# Shaping a minibinder against a GNAT acetyltransferase

The target is an acetyltransferase (GNAT) domain-containing protein from Bacillaceae: MSSWEKDGFTLSTEKEYLDSNVIHHFLSVESYWAKGISREKVKKSIEKSSICFGMYEGNPAKGEAKQIGFVRAVTDFVRFAWIMDVFVLPEYRGRGLSKWMMETMIGDSELKEVRKMMLCTYDAHGLYEQYGFQTLDDPEIFMERKV

The starting minibinder has 93 residues: HMSVPEMTEELKRLMRLVANGEATKEDRRRAVRLIRSLRRPAAEANGDGDYNFQSGPPDNENAALVSVIFSVLSQFGYEEEARQIIEEAAARQ

Here is the predicted structure of the unmutated complex.
């Protein structure tokens, strides 16, 4: 478990601090990519993720924290990481918190050694490009199977 | 090089195609390129946090893309037109 603090906010990789109600509501109601996702699928996705970052207003170790952001990764910590479900709650945007969360995740002692991180986005390319993400050089070598 | 009005008009056209299930792969790529152009990098006067960067494979690709296009068009003052496109697509089904 790792923890970082900045300006009254906390980032933590401790899954026990995660507020499944906040995460489920955002993904199911607010997100464009996971509308209608069930609580059971959210819980399973968190459980099966190799690492999750929760961002909190306050300090969750003290028990007085509100979750305001999230990101999860599926990875072997060596060759590949798939970054998913990235968000900061709307009322906390415009404060550099998304930037702080991204910098912290990329710099994490285990994740920084991964050869390739991937994600998909319809509308946030400019933000992710600041952190070295780019569209695929060779999209034709990537294949998907839709079920 | 397209102007903002030209880009938003093309994006409305593509939105209809996506919402009706008629968009080709190239139509979808073009929509994403227009979204990127209209969203412009963090230099859009609000730093890196004004809109939430969002990352996840969409459960329904057409619905997700329509939702993002709606958001972009609304940001540029075309919410009513974008809503009408969704309504017209729903009526066809």
């Amino acid at each position: 478990m790792s923890s970082w603090e900045k300006d009254g906010f906390t980032l933590s990789t401790e899954k026990e601090y995660l507020d499944s109600n906040v995460i489920h509501h955002f993904l199911s109601v607010e997100s464009y990519w996971a509308k209608g996702i069930s609580r059971e699928k959210v819980k399973k996705s968190i459980e099966k993720s190799s690492i999750c970052f929760g961002m909190y207003e306050g300090n969750p170790a003290k028990g007085e924290a509100k979750q305001i952001g999230f990101v999860r990764a599926v990875t072997d910590f060596v060759r590949f990481a798939w970054i998913m479900d990235v968000f900061v709650l709307p009322e906390y945007r415009g404060r550099g918190l998304s930037k702080w969360m991204m910098e912290t995740m990329i710099g994490d002692s285990e994740l920084k050694e991964v050869r390739k991180m991937m994600l998909c986005t319809y509308d946030a390319h400019g933000l992710y490009e600041q952190y070295g993400f780019q569209t695929l050089d060779d999209p034709e070598i990537f294949m998907e199977r839709k079920v | 090089h397209m102007s903002v009005p030209e880009m938003t008009e093309e994006l409305k056209r593509l939105m209809r195609l996506v919402a009706n299930g008629e968009a080709t792969k190239e139509d979808r790529r073009r929509a994403v390129r227009l979204i990127r152009s209209l969203r412009r990098p963090a230099a859009e006067a609000n730093g890196d946090g004004d809109y939430n960067f969002q990352s996840g494979p969409p459960d329904n690709e057409n619905a997700a893309l329509v939702s993002v296009i709606f958001s972009v068009l609304s940001q540029f003052g075309y919410e009513e037109e974008a809503r009408q496109i969704i309504e017209e697509a729903a009526a066809r089904q």

The binder lays a long loop across target Trp33, Trp82, Met84, Val86 and Cys120. Its second and third helices gather around target Tyr122 and Asp123, the third also reaching target Tyr32.

All structures and mutation effects here come from computational prediction, not measurement. Each mutant is built on the current lead, and its mutations carry forward only if it takes over. Mutated residues belong to the binder, and the partners they touch belong to the target.

## The loop and its flanking helices

Gln54 lies against target Tyr32 and Trp33 and hydrogen-bonds to Thr121, while Val68 touches Tyr32, Tyr122 and Asp123. If I introduce Q54G and V68A, does predicted binding go down?

Result: Yes, it drops. Gly54 trades its contacts for a backbone hydrogen bond with target Val86, and Ala68 reaches only Tyr122. Lost packing is the likely cost.

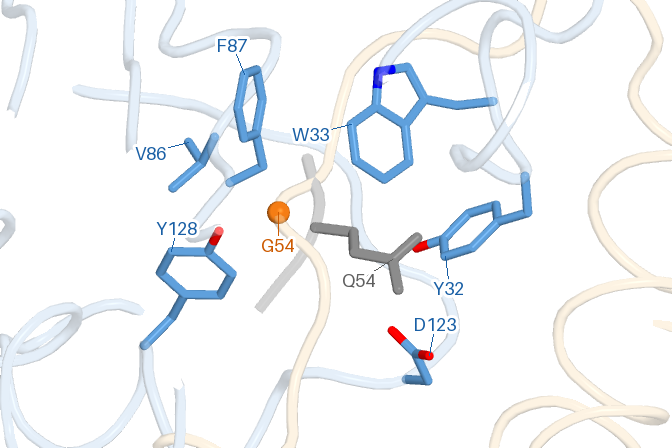
Q54G near target Tyr32, Trp33 and Val86, with the old side chain gray, the new orange and target residues blue. Here and below, any dashes link polar atoms that lie close in one sampled model; the description keeps to bonds found in a majority of the models.

Pro57 rests on target Trp82 and Met84, and Pro58 on Trp33 and Tyr122. Do P57M and P58W make the binder stickier?

Result: No, it is predicted to be less sticky. Trp58 spreads over more of the target, but Met57 loses Met84, and binder Asp59 loses its backbone bond to Trp33. Removing both prolines may loosen the loop.

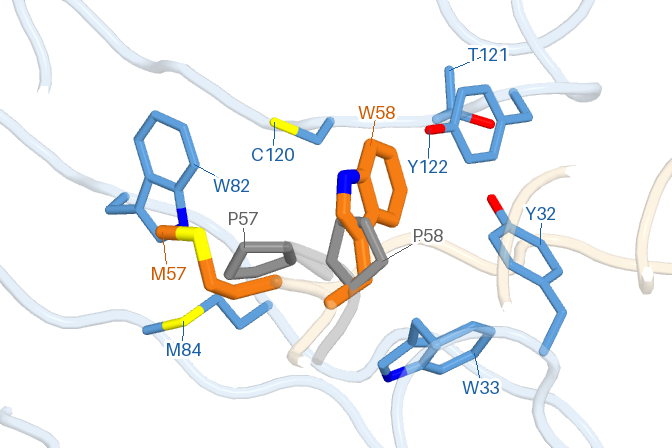
P57M and P58W near target Trp33, Trp82, Met84 and Tyr122.

Val32 touches target Tyr122, and Ala64 touches target Tyr32 and Tyr122. What do V32L and A64V do to affinity?

Result: They lower predicted affinity. Both larger residues keep their partners, and binder Arg40 gains a salt bridge to Glu129, so the contacts do not explain the drop.

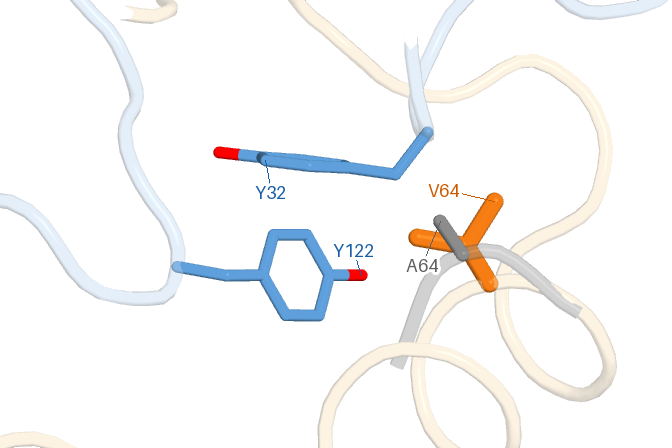
A64V beside target Tyr32 and Tyr122.

Phe53 sits against target Ser98, Met102, Leu127 and Tyr128, and Pro57 against Trp82 and Met84. If I introduce F53P and P57I, does binding go down?

Result: No, predicted binding goes up, and this mutant becomes the current lead. Pro53 meets target Val86, Phe87, Val88 and Ser98, and its backbone hydrogen-bonds to Tyr128. Ile57 keeps both hydrophobic partners. Proline may set a favorable loop shape, though either mutation could supply the gain.

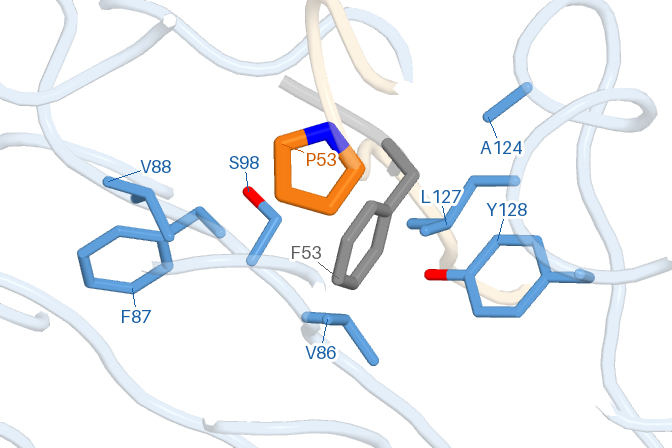
F53P among target Val86, Phe87, Val88, Ser98 and Tyr128.

## The second helix and the loop entrance

Arg36 touches target His125 and forms a salt bridge with Glu129, while Asp48 lies against Lys99. Do R36Y and D48I make the binder stickier?

Result: No, it is predicted to be far less sticky, and it cannot be placed reliably on the target. Each mutation removes a charge beside an opposite one, which may explain the loss.

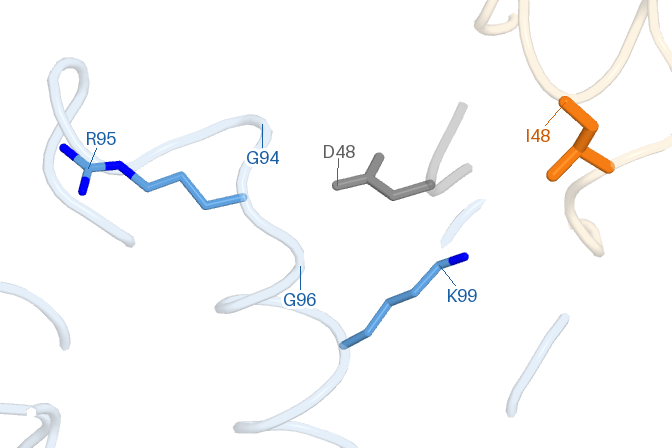
D48I near target Gly94 and Lys99, with the mutant overlaid on the earlier pose.

Val32 contacts target Tyr122, while Asn46 has no lasting partner. What do V32N and N46G do to affinity?

Result: Nothing meaningful; predicted affinity holds steady and the current lead stays. Asn32 only grazes Tyr122, Gly46 remains unengaged, and binder Pro58 loses Trp33. Hydrophobic packing from position 32 seems dispensable.

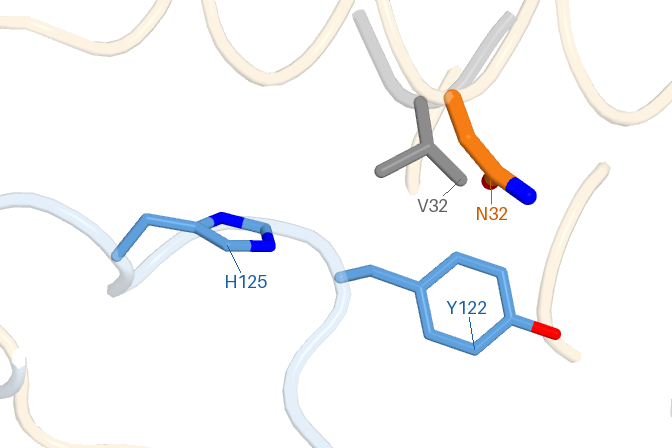
V32N near target Tyr122 and His125.

Arg39 forms a salt bridge with target Asp123, and Gly49 brushes Lys99. If I introduce R39K and G49L, does binding go down?

Result: No, computed binding holds steady, and neither mutation is kept. Lys39 preserves the bridge and adds a hydrogen bond to the Asp123 backbone, while Leu49 skims Gly94. Either positive side chain appears to serve.

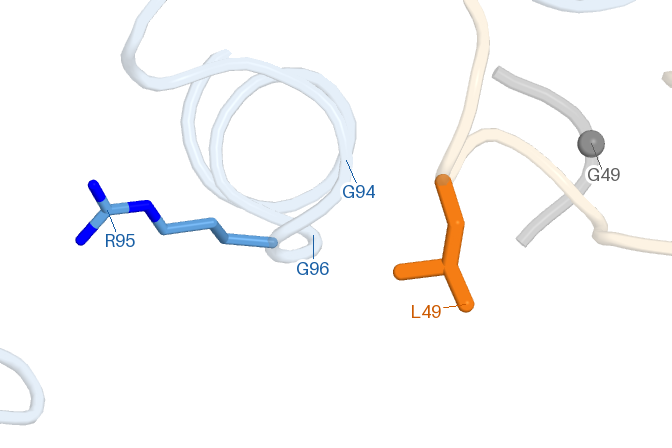
G49L near target Gly94, Arg95 and Gly96, with the old binder overlaid on the new pose.

## Along the loop

Gln54 touches target Tyr32 and Trp33 and hydrogen-bonds to Thr121 and Asp123. Ser55 bonds to the backbones of Asp85, Val86 and Cys120 and touches Tyr128. Do Q54Y and S55Y make the binder stickier?

Result: No, it is modelled as far less sticky, with no dependable bound arrangement. Adjacent aromatic rings probably overcrowd this closely held stretch.

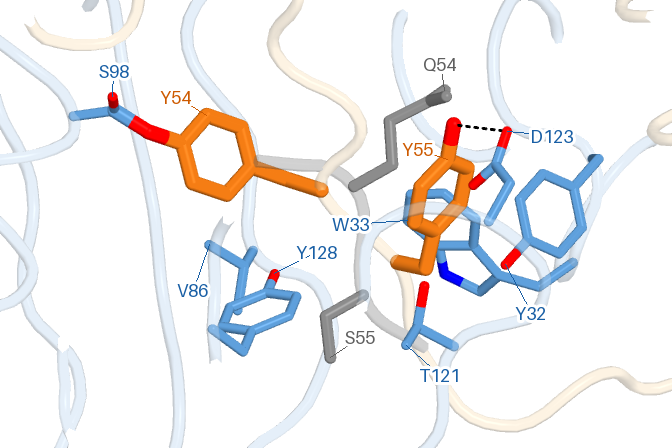
Q54Y and S55Y near target Tyr32, Trp33, Val86 and Tyr128.

Asn52 leans on target Arg93, and Ile57 on Trp82 and Met84. What do N52P and I57E do to affinity?

Result: They lower expected affinity. Pro52 makes only glancing contact, Glu57 swaps Met84 for Cys120, and binder Pro53 and Gln54 lose their bonds to Tyr128 and Thr121. A charge may suit this hydrophobic patch poorly, or the added proline may distort the loop.

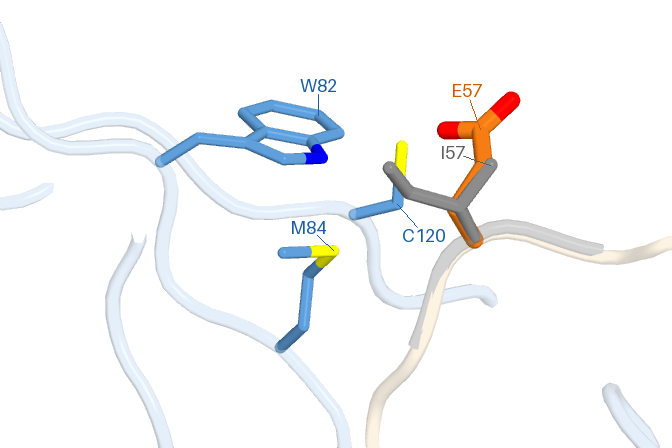
I57E beside target Trp82, Met84 and Cys120.

Tyr51 grazes target Arg93, and Gly56 shares a backbone hydrogen bond with Cys120. If I introduce Y51F and G56N, does binding go down?

Result: Yes, predicted binding drops sharply. Phe51 reaches target Asp123 and Ala124, and Asn56 touches Met84 but loses the Cys120 bond. That bond may depend on a backbone shape that glycine adopts most easily.

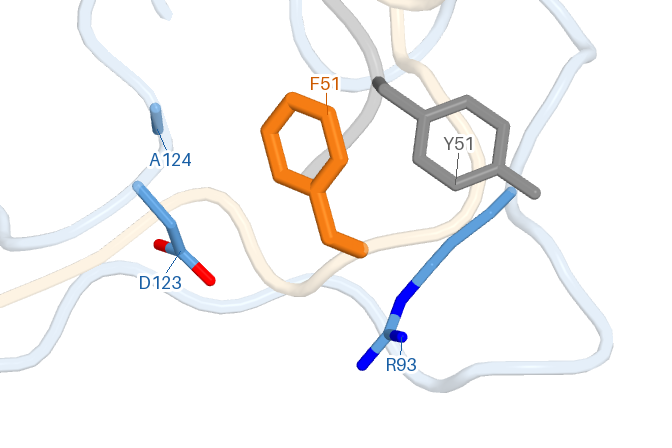
Y51F near target Arg93, Asp123 and Ala124, with the old binder overlaid on the new pose.

Gly49 brushes target Lys99, while Val68 nestles against Tyr32, Tyr122 and Asp123. Do G49D and V68A make the binder stickier?

Result: No, it is predicted to be much less sticky. Asp49 gains hydrogen bonds to target Gly94 and Gly96, but Ala68 keeps only Tyr122, and binder Gln54 loses its Asp123 bond. The new bonds apparently cannot offset these losses.

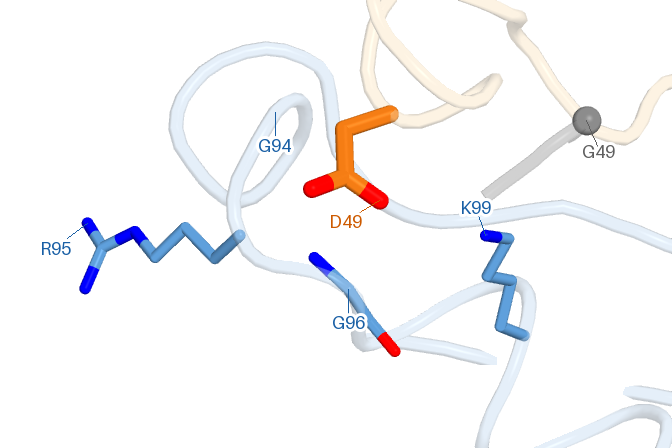
G49D near target Gly94, Gly96 and Lys99, with the old binder overlaid on the new pose.

Gly49 scarcely reaches target Lys99, whereas Gly56 bonds to the Cys120 backbone. What do G49Y and G56R do to affinity?

Result: They greatly lower predicted affinity, and no trustworthy complex emerges. Since position 49 tolerates leucine, arginine at 56 is the likelier cause.

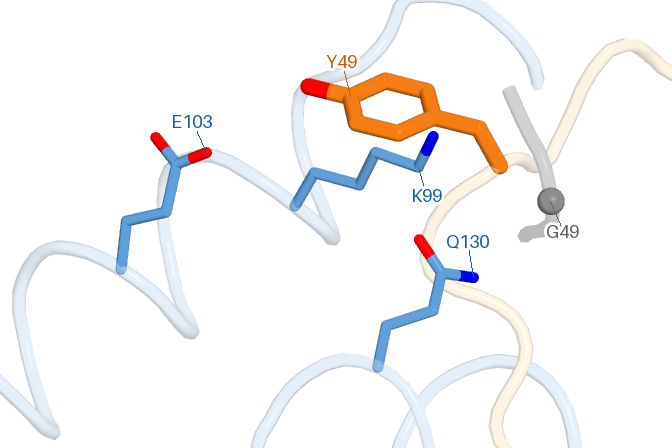
G49Y near target Lys99, Glu103 and Gln130, with the mutant overlaid on the earlier pose.

Take the same glycines, beside target Lys99 and Cys120. If I introduce G49N and G56Y, does binding go down?

Result: Yes, computed binding falls steeply. Asn49 finds no stable partner, Tyr56 exchanges the Cys120 bond for contact with Met84, and binder Pro53 loses much of its packing. Again, a side chain at 56 seems to unseat the loop.

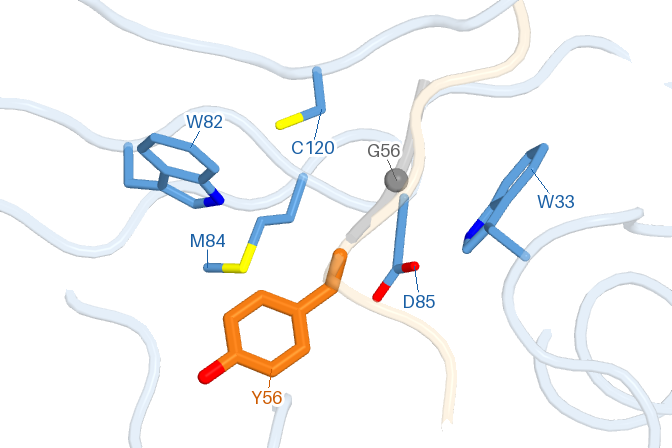
G56Y among target Trp82, Met84 and Cys120.

## The third helix and the loop

Ser55 bonds to target Asp85, Val86 and Cys120, and Val68 touches Tyr32, Tyr122 and Asp123. Do S55Y and V68Y make the binder stickier?

Result: No, it is expected to be far less sticky. Tyr68 keeps its partners and adds a bond to Asp123, but the binder shifts, and Tyr55 leaves Asp85 and Val86 for Tyr32 and Tyr122. Tyrosine is probably too large for serine's place.

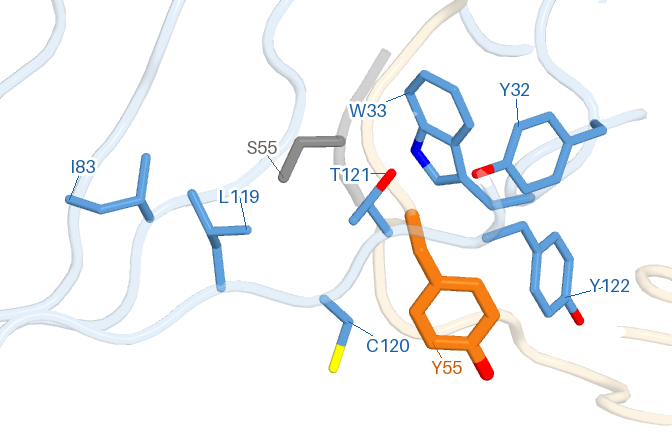
S55Y near target Tyr32, Cys120, Thr121 and Tyr122.

Gly49 skims target Lys99, and Ala64 sits against Tyr32 and Tyr122. What do G49Q and A64W do to affinity?

Result: They lower modelled affinity sharply. Gln49 makes only faint contacts. Trp64 adds target Trp33, but binder Asn52 loses Arg93, and Pro53 loses Val88 and its Tyr128 bond. Bulk on this helix may displace the loop.

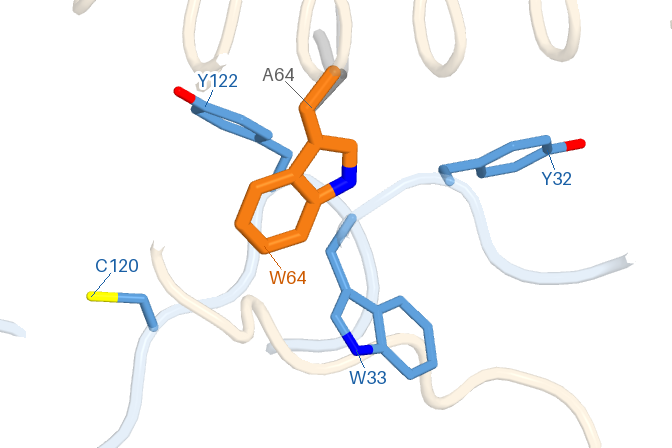
A64W near target Tyr32, Trp33 and Tyr122.

Ser55 pairs its backbone with target Asp85 and Val86 and offers its hydroxyl to Cys120, while Ser67 just reaches Tyr32 and Lys35. If I introduce S55A and S67E, does binding go down?

Result: No, predicted binding goes up, making this the current lead. Ala55 keeps the backbone pairing without the hydroxyl, and Glu67 rests on target Tyr32 and forms a salt bridge with Lys35. The bridge plausibly helps, but neither mutation is tested alone.

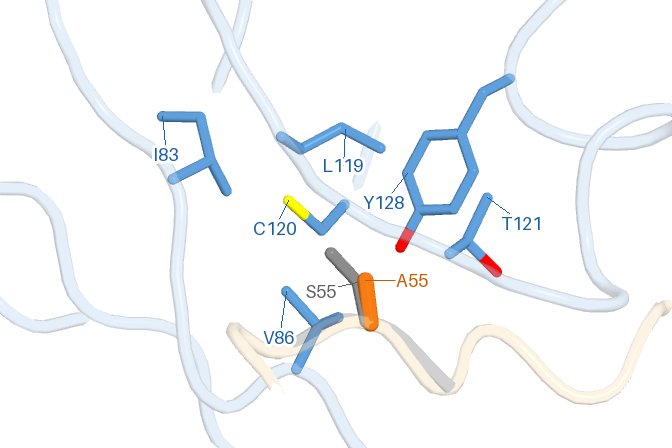
S55A among target Val86, Cys120 and Tyr128.

Val18, in the first helix, has no regular target contact, while Val68 touches Tyr32, Tyr122 and Asp123. Do V18I and V68A make the binder stickier?

Result: No, it is predicted to be less sticky. Ile18 stays out of the interface, and Ala68 again loses target Tyr32 and Asp123, pointing to the smaller side chain as the likely cause.

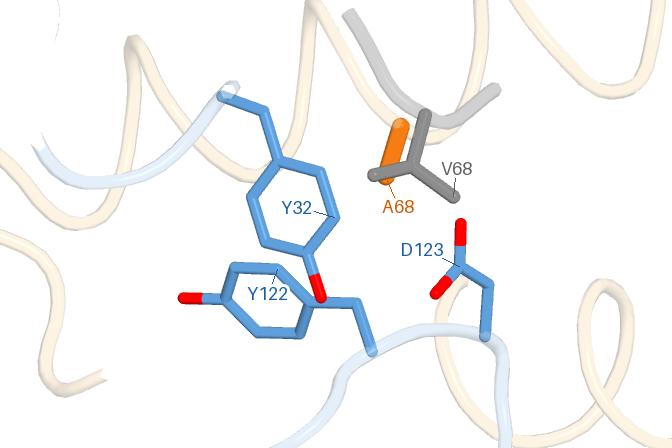
V68A beside target Tyr32, Tyr122 and Asp123.

## What this target wants

The best design carries F53P, S55A, P57I and S67E, and is predicted to bind far better than the start, with a confidently modelled interface: HMSVPEMTEELKRLMRLVANGEATKEDRRRAVRLIRSLRRPAAEANGDGDYNPQAGIPDNENAALVEVIFSVLSQFGYEEEARQIIEEAAARQ

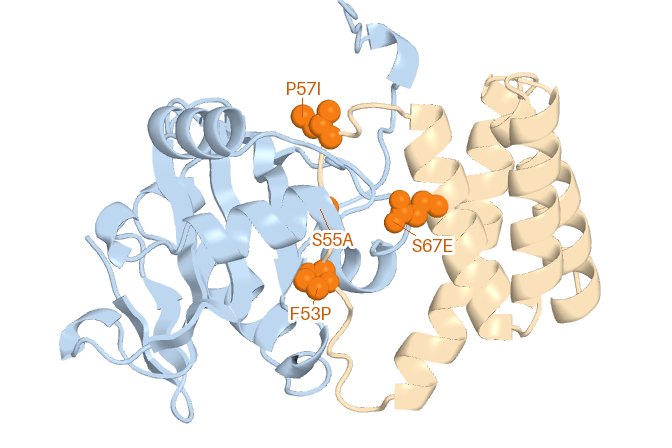
The final complex, with the target pale blue, the binder pale orange and the mutated side chains as orange spheres.

The predictions favor a loop that pairs its backbone with target Asp85, Val86 and Cys120, using a small residue at binder position 55 and glycine at 56. Around these, they favor proline at 53, glutamine at 54 and hydrophobic isoleucine at 57, the last against target Trp82 and Met84.

On the helices, they favor alanine at 64 and valine at 68 against target Tyr32 and Tyr122. They also favor complementary charges: positive at binder positions 36 and 39 for target Glu129 and Asp123, and negative at 48 and 67 near target Lys99 and Lys35.

They disfavor replacing binder Gly56, adding bulk at 55 or 64, placing a negative charge at 57 and shrinking Val68. Because the mutations come in pairs, each of these preferences remains an inference.